User: What surface of the target does the binder cover? The target is a HEPN domain-containing protein from Betaproteobacteria, possibly just one domain of it, and the binder is a nanobody.

Target: MKSALDLARRYLELADRDIVAFSKMKDDPDFHATTTCFHAQQGIEKCLKAVLVLHGIAFRKTHDLDELVDLLIARQIPHPFESTTLSVMNPYAVLLRYEDIEFAGVTPAEADKIVALVRRWAGEVVK

Starting binder: QVQLVESGGGLVQAEGSLRLSCLVSGDLFSTSKLGWYRQAPGKQREFVARIWPDGDTLYADSVRGRFTISKDNSKKTLYLQMGSLQPEDTAVYYCRLKSYLGYWGQGTQVTVSS

Structure prediction before any mutation:
Amino acid sequence: MKSALDLARRYLELADRDIVAFSKMKDDPDFHATTTCFHAQQGIEKCLKAVLVLHGIAFRKTHDLDELVDLLIARQIPHPFESTTLSVMNPYAVLLRYEDIEFAGVTPAEADKIVALVRRWAGEVVK
Amino acid sequence: QVQLVESGGGLVQAEGSLRLSCLVSGDLFSTSKLGWYRQAPGKQREFVARIWPDGDTLYADSVRGRFTISKDNSKKTLYLQMGSLQPEDTAVYYCRLKSYLGYWGQGTQVTVSS
């Protein structure tokens, strides 16, 4: 039988696939920053989902990182970032649908700092 | 251009009630996730309640059973009915509209005296 811990570890494994892709792309000028940061966003999303699943917290099918963080807050789960720290990454999950919307975005280096923070936290929670 | 304007804050005695309103301009109201957040002095801003376009709701554990989020699409107004208020509920309350981008109101002060 699969436990909540087994499912949480599966989410971290999937997060790491995106984080590896991001890490290989972030210093390569042949990749657009939007493609690179899409993988950063996916890695962060899966880290959040890993922690939520570990605590038995259901979530809607979503790419909205703020919604996932709100669930952490609602259930008083400790986390090392404020409720809107991850908001800058949200556009990368849905950029093609919103191509005509201006947004500032982040550099791959800025995204890397956020990824590292979230992944370290998720790894400490999901052992 | 989206603008959010909160109202209904004020001073109330413990166990009292208040109803907050958030009037939203623009066309995004009925299709967006809407929510209330609060920030007490010296603390981080925290989630209070959310309502989805389909009417589903989520509450922070600290307010469940005491607060009710609702909306009126025709008036483009989000509501928070706050009951059984305690001094710990004292904060600036912010409404938020979340579509692709997130928009914040300016906040309304709620003060609960013992």

Reply: It covers a stretch of helices and loops. The target's acidic D64, D66, E67 and D70 lie there, with basic R60 and nonpolar residues such as I73 and V94. Numbering is sequential along each chain, not by an antibody scheme. All structures and outcomes here are computed predictions, with no binding measured.

User: Is binding lower or higher after changing the binder's L to G at position 101?

Reply: Lower, by prediction. L101, in CDR3, has no stable target contact, and the glycine design cannot be placed reliably. Contacts don't explain this, though glycine may make the loop too flexible.

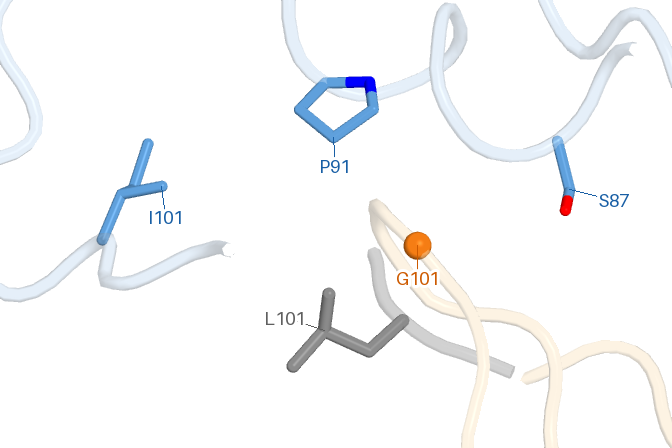
L to G at position 101, near target S87, P91 and I101, with the old side chain gray, the new one orange and target residues blue. The close-ups each come from a single predicted structure, whose polar contacts are dashed; some don't hold up in repeat predictions, and the text doesn't count them.

User: Could R to H at position 50, with L to M at 101, give a tighter hold?

Reply: No, a far looser hold is predicted, with no dependable docking. In CDR2, R50 lies against target E67 and forms a salt bridge with D70. Shorter, mostly neutral histidine probably cannot replace it, but the two changes are not separated here.

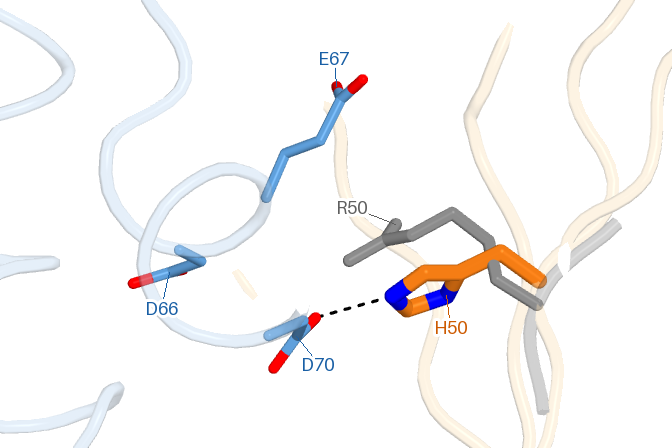
R to H at position 50, near target D66, E67 and D70.

User: Does R to H at position 96 improve or worsen binding?

Reply: Neither; it looks neutral in the model, so the baseline stays. This CDR3 residue loses its salt bridge to target D66, while the binder's framework Q44 gains a hydrogen bond to target E82. The bridge seems dispensable here.

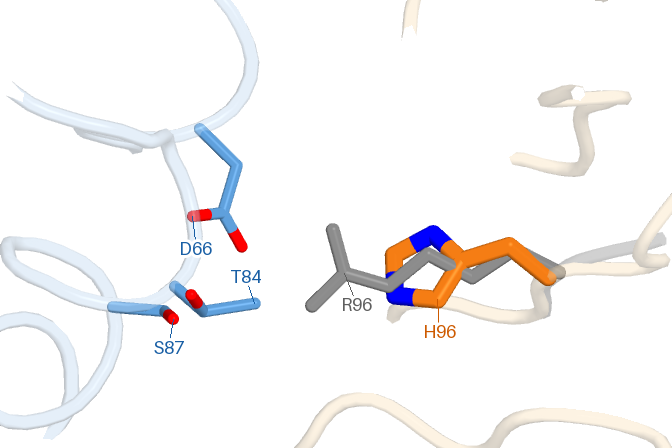
R to H at position 96, near target D66, T84 and S87.

User: Is binding diminished with L to V at position 58?

Reply: Yes, predicted binding is diminished. L58, in CDR2, rests against target L71. Valine may be too short to reach it, but this design's placement is uncertain.

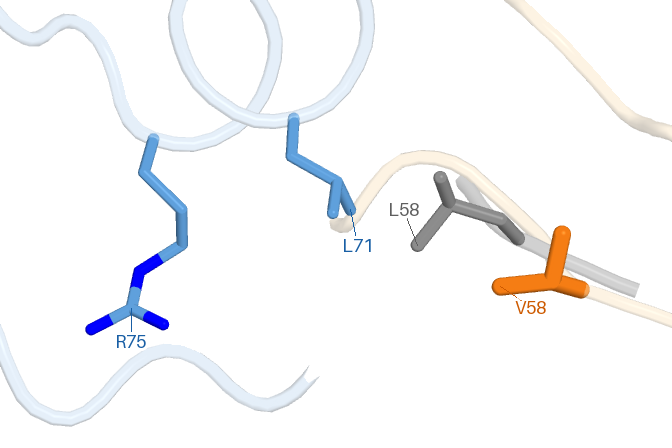
L to V at position 58, near target L71 and R75.

User: Give a verdict on D to Y at position 56 with Y to I at 100: tighter, looser or the same?

Reply: Far looser, as modelled, with no trustworthy binding arrangement. In the baseline, CDR2's D56 pairs with target R60 and CDR3's Y100 touches target V94. Losing the charge pair could matter, though either change might be responsible.

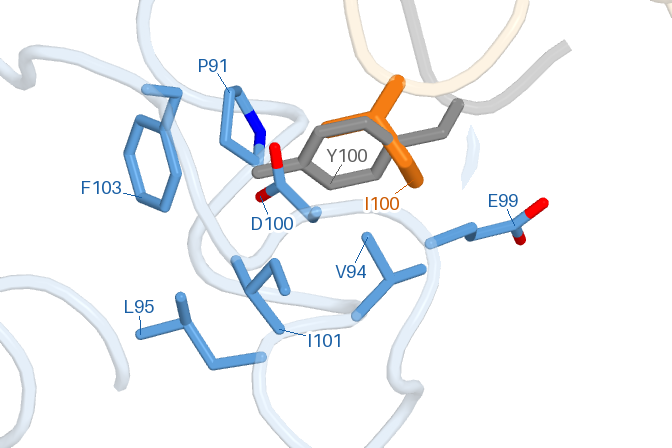
Y to I at position 100, near target P91, V94, L95 and I101.

User: If we swap in only Y to V at position 100, does the binder hold on differently?

Reply: Yes, it is predicted to hold on better, and this becomes the baseline. Valine gives up tyrosine's contact with target V94 and makes no lasting one of its own, so contacts don't explain the gain. A smaller group may fit more easily.

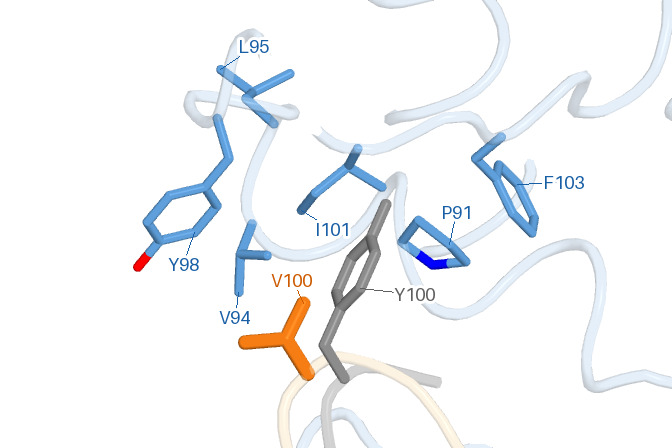
Y to V at position 100, near target P91, V94, L95 and Y98.

User: Is binding lower or higher after D to Q at position 56 and R to N at 96?

Reply: Lower, the model says. The salt bridge from position 56 to target R60 becomes a hydrogen bond, the one from 96 to target D66 disappears, and binder R50 comes away from target E67. Removing both charge pairs may be the cost.

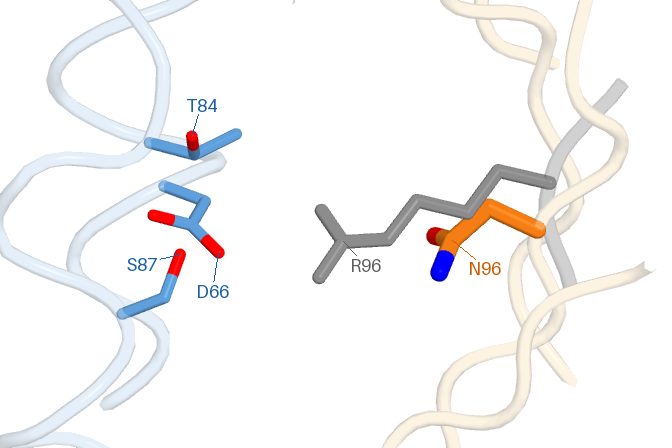
R to N at position 96, near target D66, T84 and S87.

User: Could L to E at position 58 tighten the hold?

Reply: Yes, a tighter hold is expected, and the change is kept. Leucine touches target L71 and A74, whereas glutamate forms a salt bridge with R60, plausibly a better use of this position.

The binder also shifts, which may contribute. Its Q44 leaves target E82 to touch I73 and hydrogen-bond with H79, its L101 meets target P91, and its R50 and W52 stop resting on target E67.

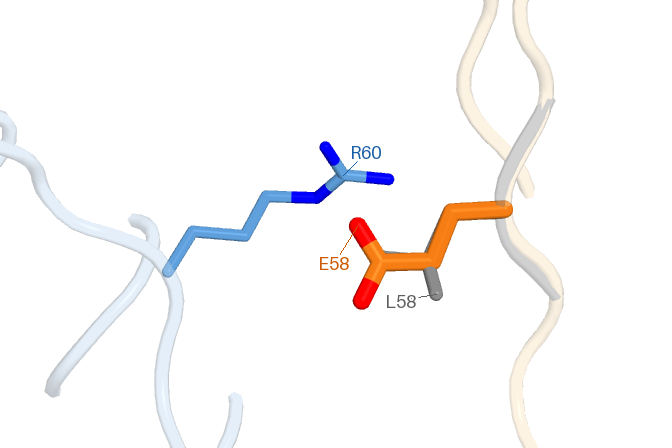
L to E at position 58, near target R60, with the old binder laid onto the new pose.

User: Does E to S at position 58, with V to P at 100, improve or worsen binding?

Reply: It worsens predicted binding greatly, leaving the docking unresolved. Serine cannot keep the salt bridge to target R60. V100 by now nestles against target V94, Y98 and I101, and proline may distort its loop. Either could account for the drop.

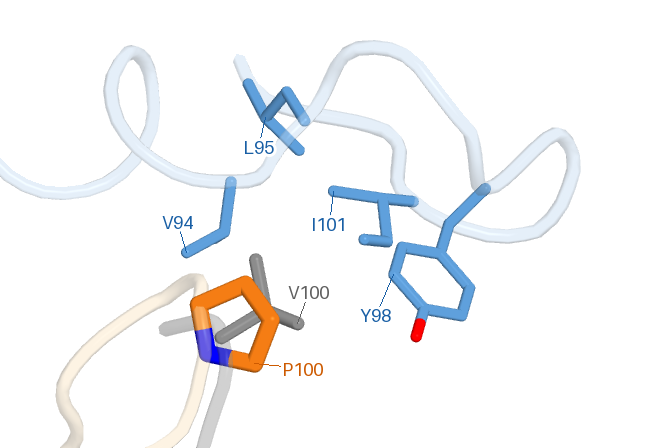
V to P at position 100, near target V94, L95, Y98 and I101.

User: Is binding diminished with T to I at position 57 and K to S at 98?

Reply: No; it is enhanced in the prediction, and both changes join the baseline. CDR2's T57 only grazes target R60, while CDR3's K98 forms a salt bridge with target D64. Neither replacement keeps a consistent contact, so the gain is unexplained and cannot be assigned to either.

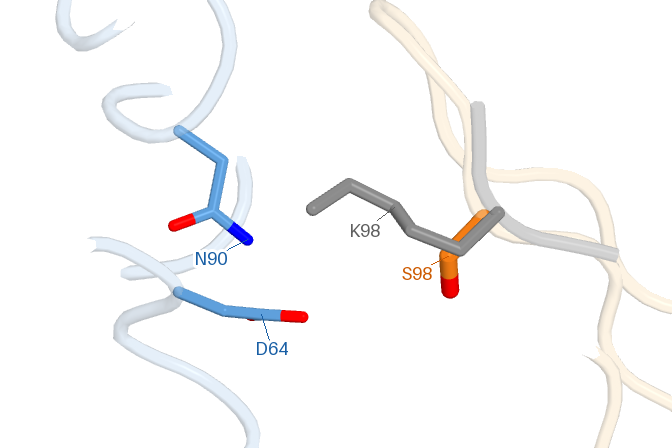
K to S at position 98, near target D64 and N90.

User: What is the verdict on L to M at position 101 alone?

Reply: About the same computed binding, so leucine stays. It now touches target P91 and F103, and methionine retains only F103. This tolerance hints that histidine at 50 caused the loss when the two came together, although that baseline differed.

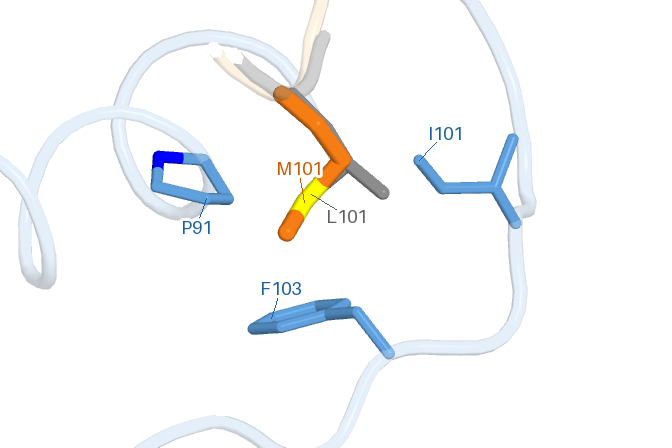
L to M at position 101, near target P91, I101 and F103.

User: If we swap in E to W at position 58 and L to I at 101, does the hold differ?

Reply: Yes, the modelled hold is much weaker. E58 only skims target R60 in this baseline, and tryptophan presses against it. Isoleucine trades target P91 for I101 while keeping F103, and binder K33 settles against target E67. These contacts don't explain the drop, though lost negative charge or awkward shape might.

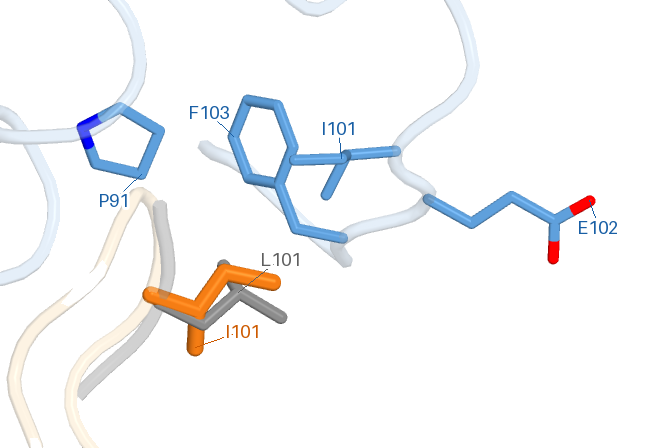
L to I at position 101, near target P91, I101, E102 and F103.

User: Is binding lower or higher after W to S at position 52?

Reply: Predicted binding is lower. This CDR2 tryptophan lies against target R60, and serine loses that contact. Binder V100 and W104 pick up contacts with target Y98 and T84, apparently too little to replace a broad ring against arginine.

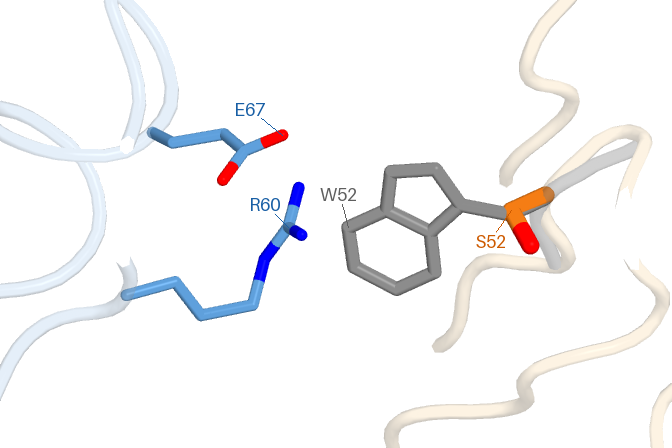
W to S at position 52, near target R60 and E67.

User: Could R to K at position 50 give a tighter hold?

Reply: No, a far looser one is computed. Lysine keeps the contact with target E67 and the salt bridge to D70, even adding a bridge to E67, while binder K33 also leans on E67. The contacts don't account for the loss. Arginine's flat tip, with its several hydrogen-bond donors, may matter beyond charge.

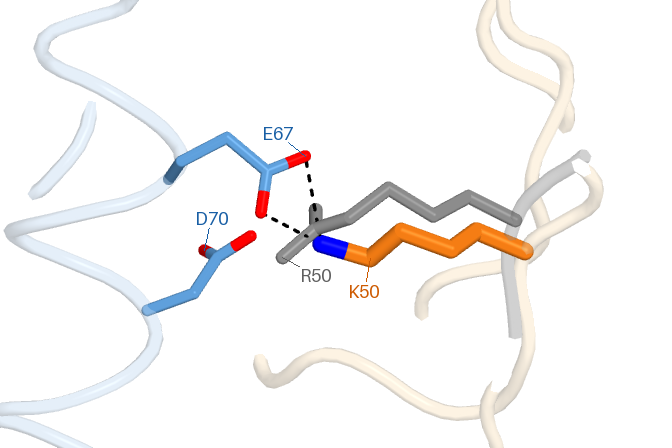
R to K at position 50, near target E67 and D70.

User: Does W to Y at position 52, with D to S at 56, improve or worsen binding?

Reply: Neither; the prediction is about level, and neither change is kept. Where tryptophan touches only target R60, tyrosine touches and hydrogen-bonds to both R60 and E67. Serine reduces the D56 salt bridge with R60 to a faint contact, so a gain and a loss may cancel.

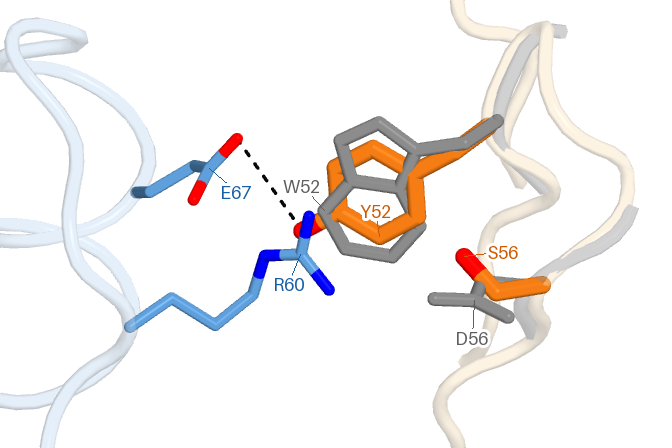
W to Y at position 52 and D to S at 56, near target R60 and E67.

User: Is binding diminished with W to Y at position 52 and R to K at 96?

Reply: No; predicted binding is enhanced, and both changes are kept. Tyrosine again adds hydrogen bonds to target R60 and E67, this time with binder D56 in place. Lysine preserves arginine's salt bridge to target D66. Tyrosine's extra bonds are a plausible cause, but neither change is tested alone.

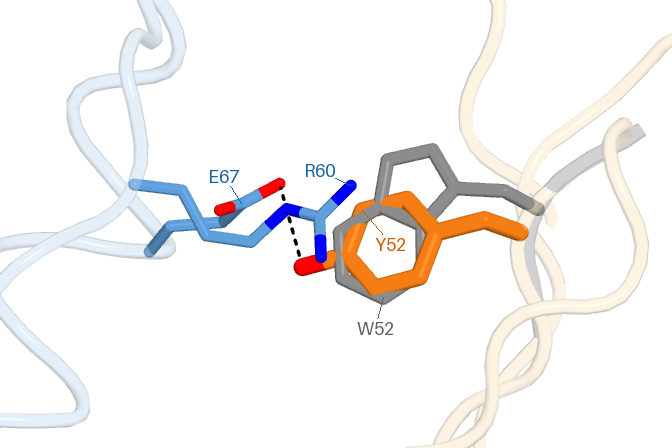
W to Y at position 52, near target R60 and E67.

User: Which design comes out best overall?

Reply: That last one, which has a confidently modelled interface and is predicted to bind far better than the start. It carries Y52, I57, E58, K96, S98 and V100.

Final binder: QVQLVESGGGLVQAEGSLRLSCLVSGDLFSTSKLGWYRQAPGKQREFVARIYPDGDIEYADSVRGRFTISKDNSKKTLYLQMGSLQPEDTAVYYCKLSSVLGYWGQGTQVTVSS

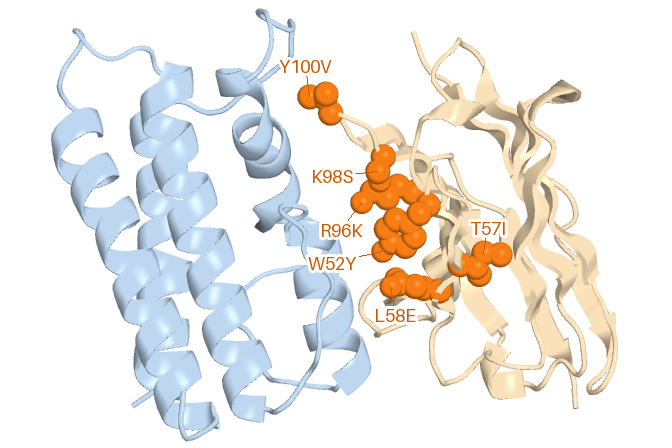
The whole final complex, with the target pale blue, the binder pale orange and side chains that differ from the start as orange spheres.

User: What does this target want from a binder?

Reply: The predictions favor matched charges. Binder K33, R50 and K96 face the target's acidic D64, D66, E67 and D70, with arginine specifically preferred at 50 and more latitude at 96. Target R60 suits acidic residues at binder positions 56 and 58 and an aromatic ring at 52, where tyrosine also hydrogen-bonds to E67.

The target's nonpolar patch of P91, V94, I101 and F103 suits valine at binder position 100 and leucine or methionine at 101. Framework Y37, F47 and Q44 complete the interface at target D70, I73 and H79, though they are never varied.

The predictions argue against lysine at 50, serine at 52, valine at 58 and glycine at 101. Histidine at 50, tyrosine or glutamine at 56, serine or tryptophan at 58, asparagine at 96, proline at 100 and isoleucine at 100 or 101 are suspect too, but appear only in paired changes.